The surface this nanobody covers lies where helices meet the edge of a β-strand in its target, a DUF4325 domain-containing protein from Clostridia. It offers hydrophobic side chains, exposed backbone and several charges. All structures here are computed, and each gain or loss in binding is a model's assessment of the interface, not a measurement.

Target sequence: MIILKNFGSHLTSRTLGKKVRLLILEKLNLSSPNSVILDFANVEMASHSFCDEAFGKLLKEVGLERFKRSIKFWNCSEEIESTIRFVLKERLMEEKELCATC

Starting nanobody: QVQLQESGGGLVQAGGSLRLSCAASGIILRNYDVAWYRQTPGKQRERIAIIILNILEIYVDSVKGRFTISRDDAKNTMYLQMNSLIPEDTAVYYCNLRHDGPSGTEDFWGRGTQVTVSS

Modelled complex:
């Protein structure tokens, strides 16, 4: 489990997003089928840049199926939920466009 | 026409488990975000779990670690596995499908199923 409030109530930097992504990857590298739980309790704001660095780039690195099976989100506000939805959708569409132009 | 039918509710002792099912007809479940809500008398209906973009599983604090939402698109059915039930989980449980389309948001609800947890 990763408690995002430990990084602050306003998660706004790409540097912080990268730290979170690397922590997720470290936990996923355990040799068991672990779920990594991201707890947003008491997090008031997460920027698009933070969410893209932490989760959008994670999706690209581990792929859609691994992300679906391994990443769980708890206690997201409606705004944070919307932001995460947006960055993941953007990364999925970006990958389809690059493939189509190949 | 769209129909959502919940099943699997009932009476259970505290510490017990239930699995709720919601079978959809008249739509293709794969195209929708899926969620479970619950409502106690005198309170607003609350969303307790959702799957967004068939990727994001999001839970509220009161059910985290105890409830699991899932979907089986081949069976056009979604589920809620409820473990370690407590009396505070007593409510009417509703399944919900949502899709944001060009002409606005489509929102479909089941009729609800009663879950009663006795101490």
């Amino acid at each position: 489990m990763i408690i995002l409030k430990n990084f602050g109530s306003h998660l706004t930097s790409r540097t912080l997003g990268k730290k979170v992504r690397l922590l997720i990857l470290e936990k996923l590298n355990l040799s068991s089928p672990n779920s990594v739980i991201l707890d947003f309790a008491n997090v008031e704001m997460a920027s698009h840049s933070f969410c893209d660095e932490a989760f959008g780039k994670l999706l690209k690195e581990v792929g859609l199926e691994r992300f679906k099976r391994s990443i769980k989100f708890w206690n997201c506000s409606e705004e944070i939920e919307s932001t995460i939805r947006f960055v993941l959708k953007e990364r999925l569409m970006e990958e389809k466009e690059l493939c189509a132009t190949c | 026409q769209v129909q959502l039918q919940e099943s699997g509710g009932g009476l259970v002792q505290a510490g017990g488990s239930l699995r709720l099912s919601c079978a959809a007809s008249g739509i293709i479940l794969r195209n929708y975000d899926v969620a479970w809500y619950r409502q106690t008398p005198g309170k607003q209906r609350e969303r307790i779990a959702i799957i967004i973009l068939n990727i994001l599983e999001i839970y509220v604090d009161s059910v985290k670690g105890r409830f699991t939402i899932s979907r089986d698109d081949a069976k056009n059915t979604m589920y809620l596995q409820m473990n370690s039930l407590i009396p505070e989980d007593t409510a009417v449980y509703y399944c919900n499908l949502r899709h944001d389309g060009p002409s606005g948001t489509e929102d479909f609800w089941g009729r609800g199923t009663q879950v009663t947890v006795s101490s």

Numbering runs sequentially along each chain, without an antibody scheme. At the start, the binder's CDR2 makes most of the contacts: I52, L53 and I55 lie against the target's helices, L56 and I58 sit between helix and strand, and E57 and Y59 form backbone hydrogen bonds with the target. Binder D33 and R47 make salt bridges to target R85 and E81, respectively. Every swap is in the binder, and each mutant is built from and compared with the incumbent, the best design so far.

What does I55→T do?

Result: It is predicted to impair binding. I55 rests against target L64, F67, K68 and L92, whereas the mutant cannot be placed reliably. A smaller side chain with a hydroxyl probably suits this largely hydrophobic patch poorly.

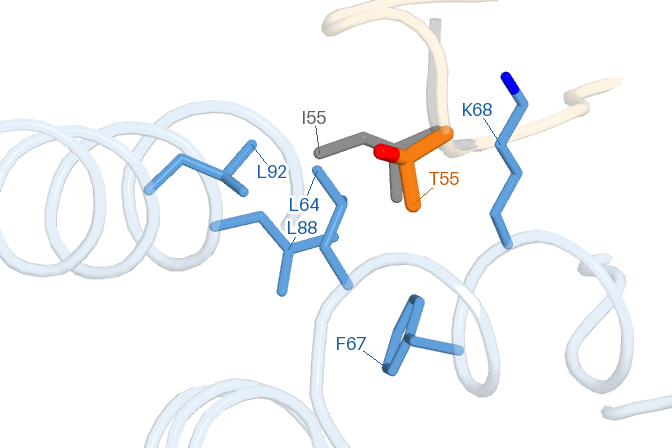
I55→T near target L64, F67, K68 and L92, with the old side chain gray, the new one orange and target residues blue. Dashes in these pictures mark polar contacts in a single prediction; only those that persist from model to model count as bonds in the text.

What about I55→V, L56→R and G101→T together?

Result: Predicted binding is impaired, and the binding mode becomes uncertain. L56 lies among target F73, I84 and L88, where a charge could be costly. However, valine also trims position 55, and the effect of changing G101, a CDR3 residue with no lasting contact, cannot be separated.

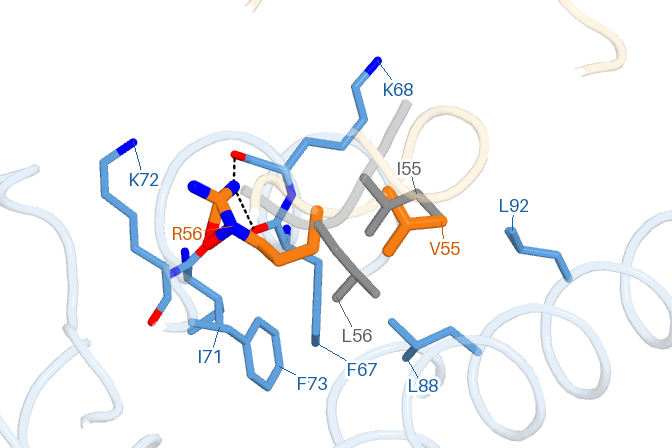
L56→R and I55→V near target F67, F73, L88 and L92.

How does the combination of D33→P, N54→D and L56→E fare?

Result: It is predicted to impair binding, and no dependable complex emerges. Proline cannot keep the salt bridge to target R85, glutamate brings charge to a hydrophobic site, and aspartate replaces an asparagine that only grazes target K68. Any of these could contribute.

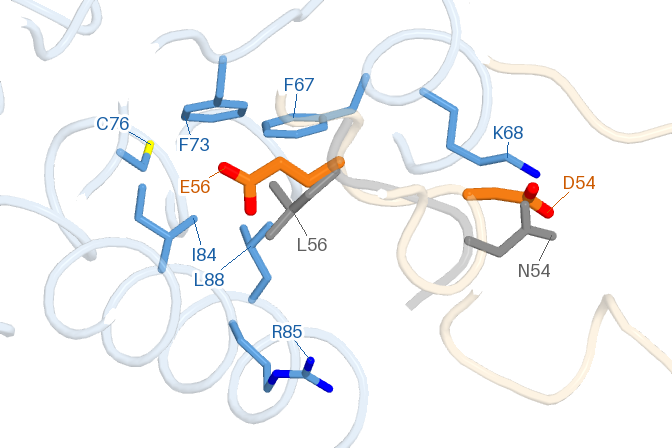
L56→E and N54→D, overlaid on the earlier design's pose, near target K68, F73, I84 and L88.

What happens with L56→F, Y59→A and H99→R?

Result: This mutant is predicted to improve binding greatly and becomes the incumbent, carrying all three swaps forward. F56 keeps leucine's contacts with target F73, I84 and L88 and adds R85. A59 gives up tyrosine's contact with target W74 but retains the backbone hydrogen bonds to F73 and N75. CDR3 position 99 has no persistent contact before or after. Fuller packing at 56 is a plausible contributor, though no swap is tested alone.

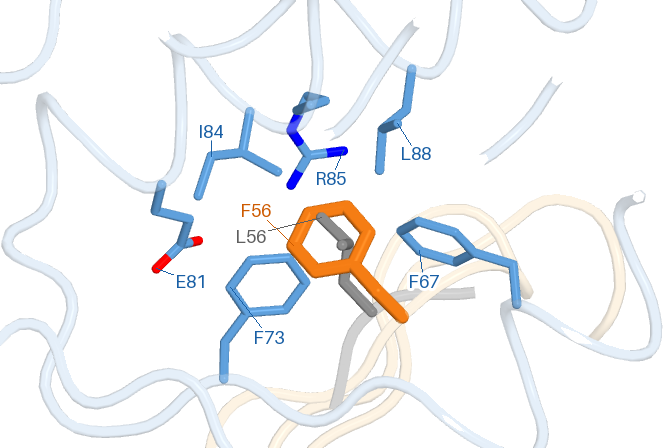
L56→F near target F73, I84, R85 and L88.

How does the interface respond to I58→M?

Result: The swap is predicted to impair binding severely. Methionine keeps isoleucine's contacts with target C76 and E81 and also reaches F73, so the contacts do not explain the loss. Perhaps branched isoleucine holds the binder's strand in shape better.

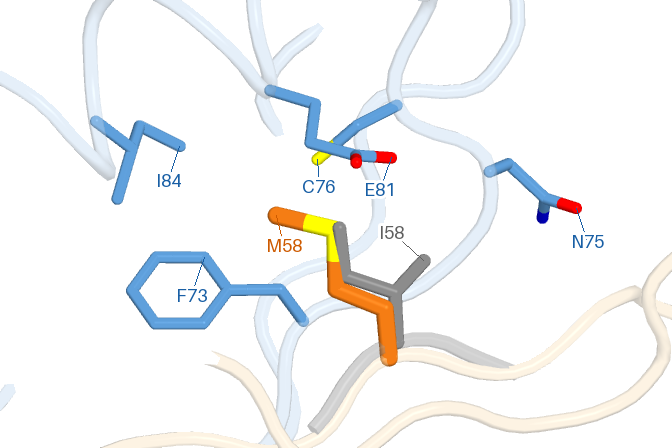
I58→M near target F73, C76 and E81.

What comes of D33→E, F56→Y and E57→I?

Result: Predicted binding is heavily impaired, with no trustworthy placement. The swaps lengthen the salt-bridge partner of target R85, add a hydroxyl near target F73, I84 and L88, and remove the charge that pairs with target K72. Their individual costs are unknown.

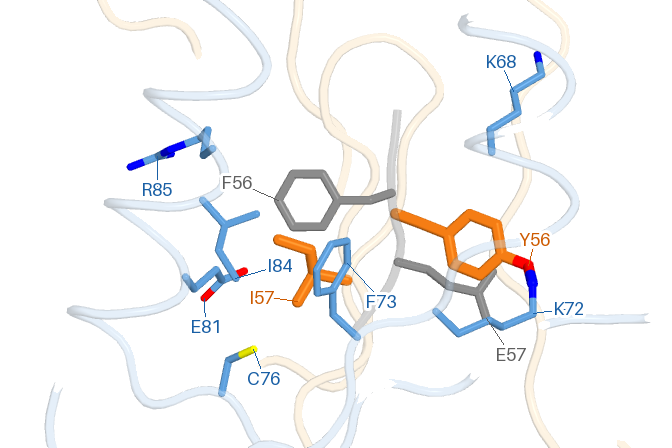
F56→Y and E57→I near target K72, F73, I84 and R85.

What is the effect of I50→V?

Result: Predicted binding is essentially unchanged, and the incumbent stays. I50 only brushes target E81, and valine loses that touch, which suggests it contributes little.

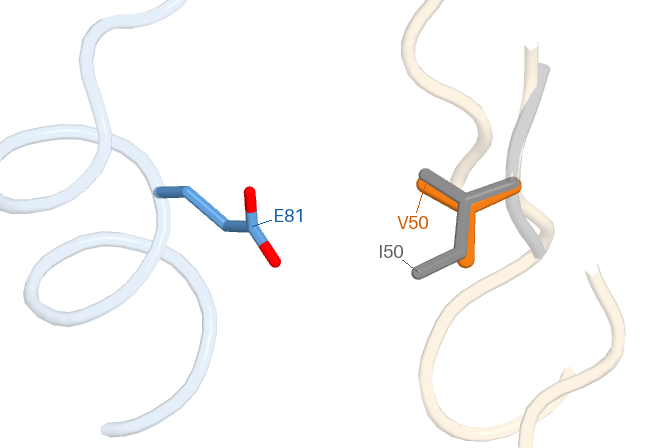
I50→V near target E81.

And I50→Y?

Result: Tyrosine is predicted to impair binding sharply, leaving the docking uncertain. Since I50 has so little contact with the target, the ring may instead crowd neighboring binder residues that shape the interface.

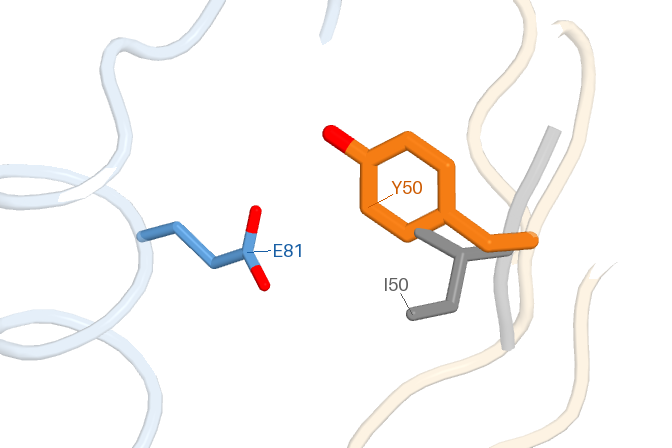
I50→Y, overlaid on the earlier design's pose, near target E81.

How do I52→V, I55→L and F56→L perform together?

Result: They are predicted to impair binding. V52 keeps target R85 but loses E81. Position 55, which in the incumbent touches target L64, F67, L88 and L92, trades L92 for L59 and K68. Position 56 loses target R85 on returning to leucine. This fits a benefit from phenylalanine there without isolating it.

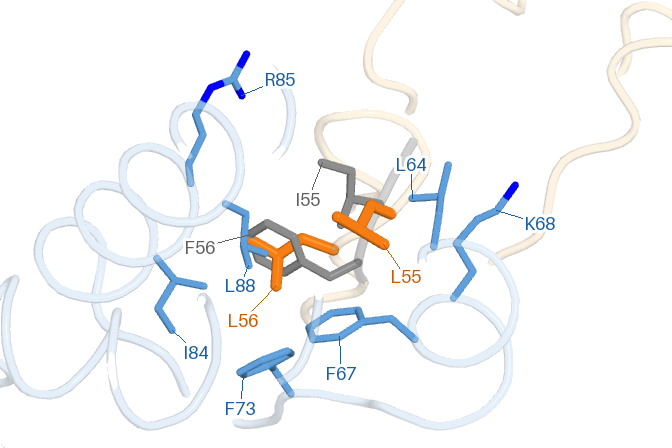
I55→L and F56→L near target L64, F67, F73, R85 and L88.

What does N54→E change?

Result: It is predicted to impair binding substantially. Glutamate, like asparagine, only skims target K68 and forms no salt bridge. Elsewhere, binder E57 loses its packing against target K72, and binder D61 is no longer close to the like-charged target D39. The effect may be indirect, since the local contacts do not account for it.

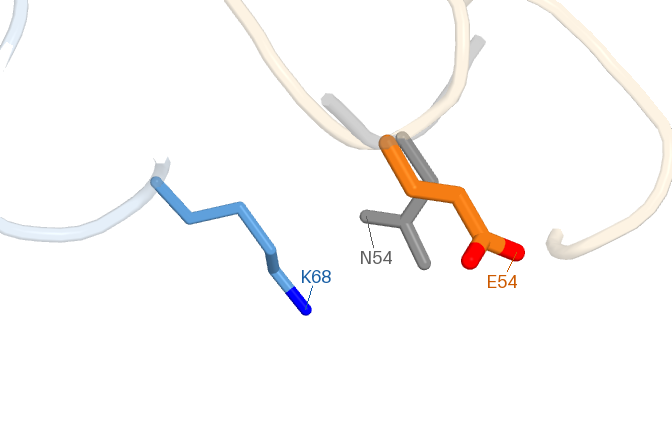
N54→E near target K68.

What follows from N54→V, F56→Y and I58→S?

Result: Binding is predicted to be greatly impaired, and the model finds no convincing arrangement. Serine removes most of the side chain lying against target C76 and E81, tyrosine again adds a hydroxyl at a hydrophobic site, and valine may strain the loop at 54. The loss cannot be assigned to one swap.

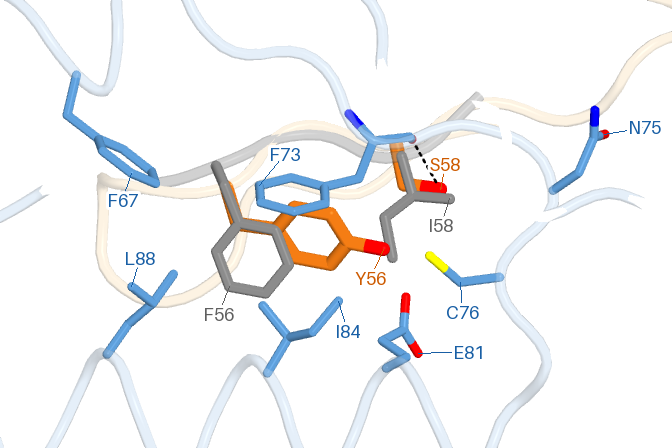
F56→Y and I58→S near target F73, C76, E81 and I84.

How does F56→W compare?

Result: Tryptophan is predicted to impair binding. It keeps target F73, I84 and L88 but loses R85, and the binder shifts. Binder L53 gains target L88 and binder N54 gains a backbone hydrogen bond to target K68, but I55 loses target L88 and L92, and E57 loses its packing against target K72. The larger ring seems to fit only by displacing its neighbors.

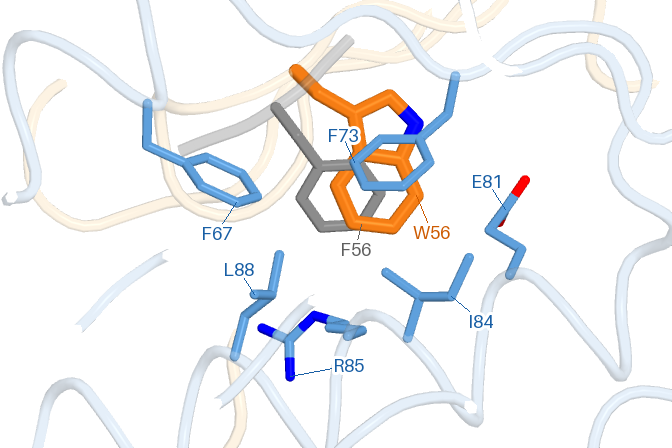
F56→W near target F73, I84, R85 and L88.

What happens with A59→I?

Result: A large impairment of binding is predicted. Alanine's backbone hydrogen bonds to target F73 and N75 give way to glancing contact. Tyrosine keeps those bonds in the starting design, so branching close to the backbone is a likelier cause than size alone.

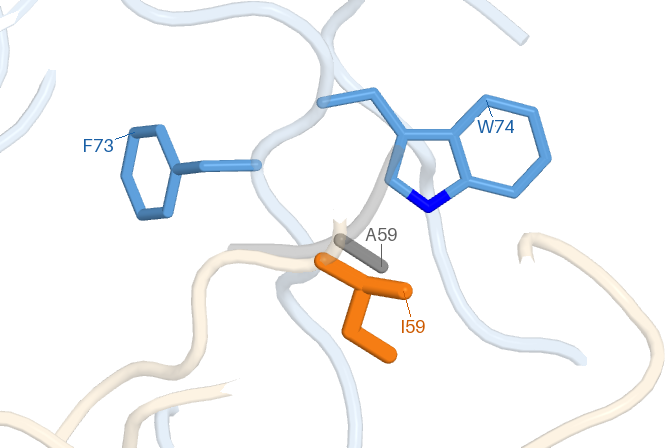
A59→I near target F73 and W74.

And with A59→V?

Result: Valine too is predicted to impair binding severely. It gains contact with target W74 but loses the same hydrogen bonds. Both β-branched residues appear to disrupt the strand pairing, and the added packing does not compensate.

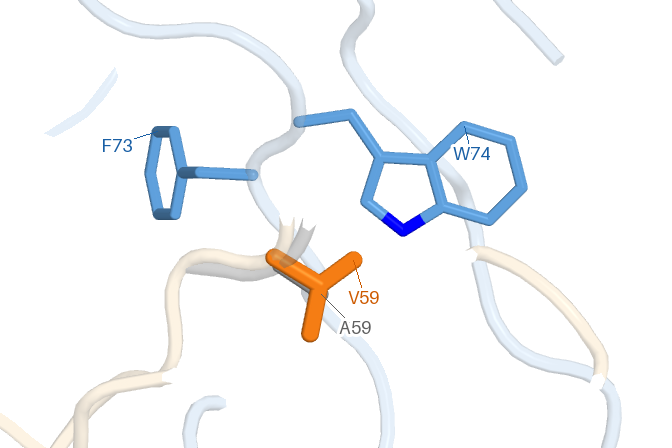
A59→V near target F73 and W74.

What does I50→Q do?

Result: Predicted binding is strongly impaired, and the complex is no longer modelled with confidence. Losing the faint touch on target E81 hardly explains this, since valine loses it too. Taken together, the swaps here suggest that a compact hydrophobic residue supports the binder's own structure.

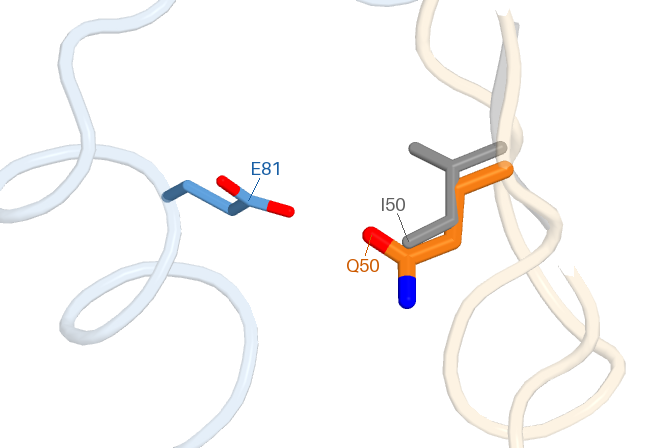
I50→Q near target E81.

How does L53→F fare?

Result: It is predicted to impair binding. Leucine nestles against target R85 and K89, while phenylalanine only grazes R85. Binder E57 also loses its packing against target K72, and binder D61 moves away from target D39. The rigid ring probably fits less well along these long side chains.

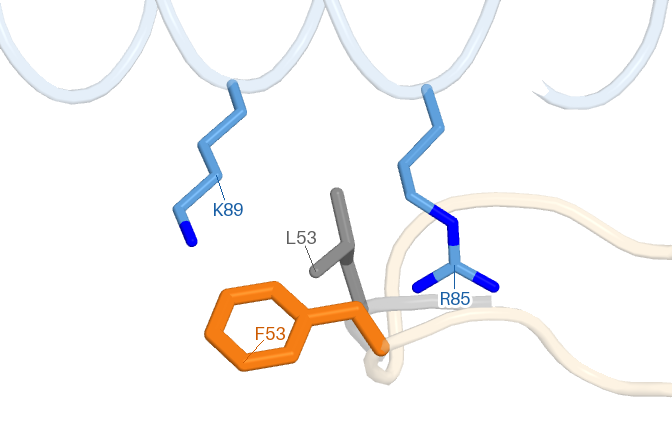
L53→F near target R85 and K89.

What about I55→F?

Result: This swap is predicted to improve binding, and the mutant becomes the incumbent. Position 55 exchanges target F67, L88 and L92 for K68, keeping L64. Binder L53 now reaches target L88 and L92. Binder F56 gains target L59 while losing F73 and I84, and binder I52 loses target E81. The gain may come from the loop repacking across the helices as a whole.

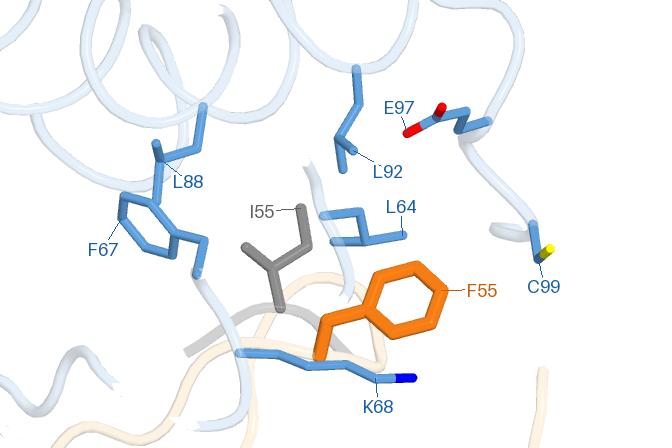
I55→F near target L64, F67, K68, L88 and L92.

What is the effect of N54→R?

Result: Arginine is predicted to improve binding and is kept in the new incumbent. In this background neither asparagine nor arginine makes a lasting contact with the target, so the contacts leave the gain unexplained. Glutamate's opposite result hints at a charge preference, though in a different background.

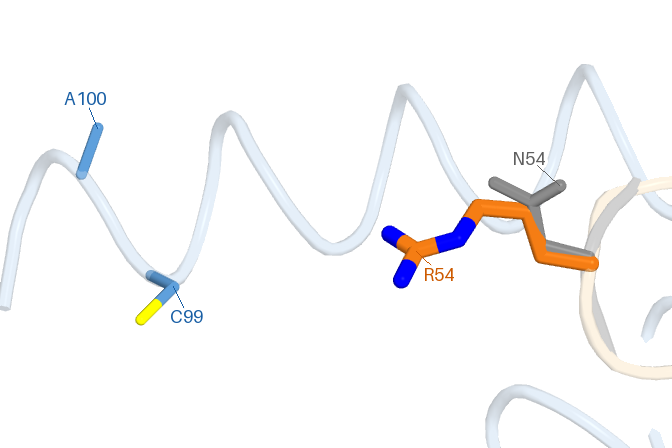
N54→R with target C99 and A100.

The best design overall carries N54→R, I55→F, L56→F, Y59→A and H99→R. It is predicted to bind far better than the start, with a confidently modelled interface.

Final nanobody: QVQLQESGGGLVQAGGSLRLSCAASGIILRNYDVAWYRQTPGKQRERIAIIILRFFEIAVDSVKGRFTISRDDAKNTMYLQMNSLIPEDTAVYYCNLRRDGPSGTEDFWGRGTQVTVSS

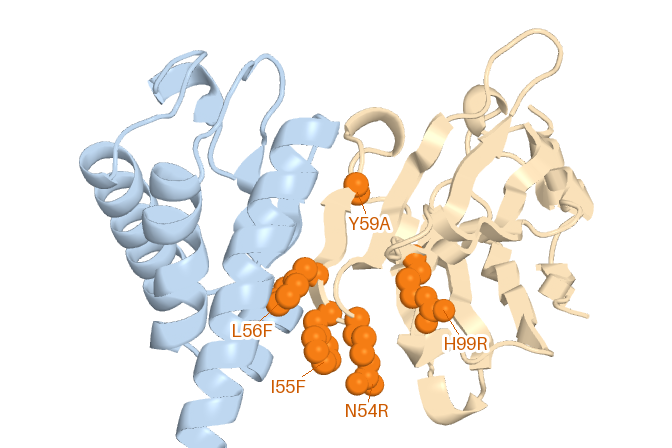
The whole final complex, with the target pale blue, the binder pale orange and side chains that differ from the start as orange spheres.

What does this target want from a binder?

The predictions favor a hydrophobic CDR2 against the helices. In the best design, F55 meets target L64 and K68, F56 lies against target L59, L64, F67, L88 and L92, and L53 spans target R85, L88, K89 and L92. Shape matters, as phenylalanine at 53 and tryptophan at 56 both lower predicted binding. Threonine at 55 is disfavored, as is every mutant with a charge or hydroxyl at 56, though those all carry other swaps.

Along the strand, the predictions favor keeping the backbone hydrogen bonds from binder positions 57 and 59 to target F73 and from 59 to target N75, with isoleucine at 58 and alanine at 59. Methionine at 58 and β-branched residues at 59 are best avoided. Binder D33 and R47 retain their salt bridges to target R85 and E81, although neither is tested alone. Beside the main contacts, the predictions favor isoleucine or valine over tyrosine or glutamine at 50, and arginine at 54, where glutamate is costly.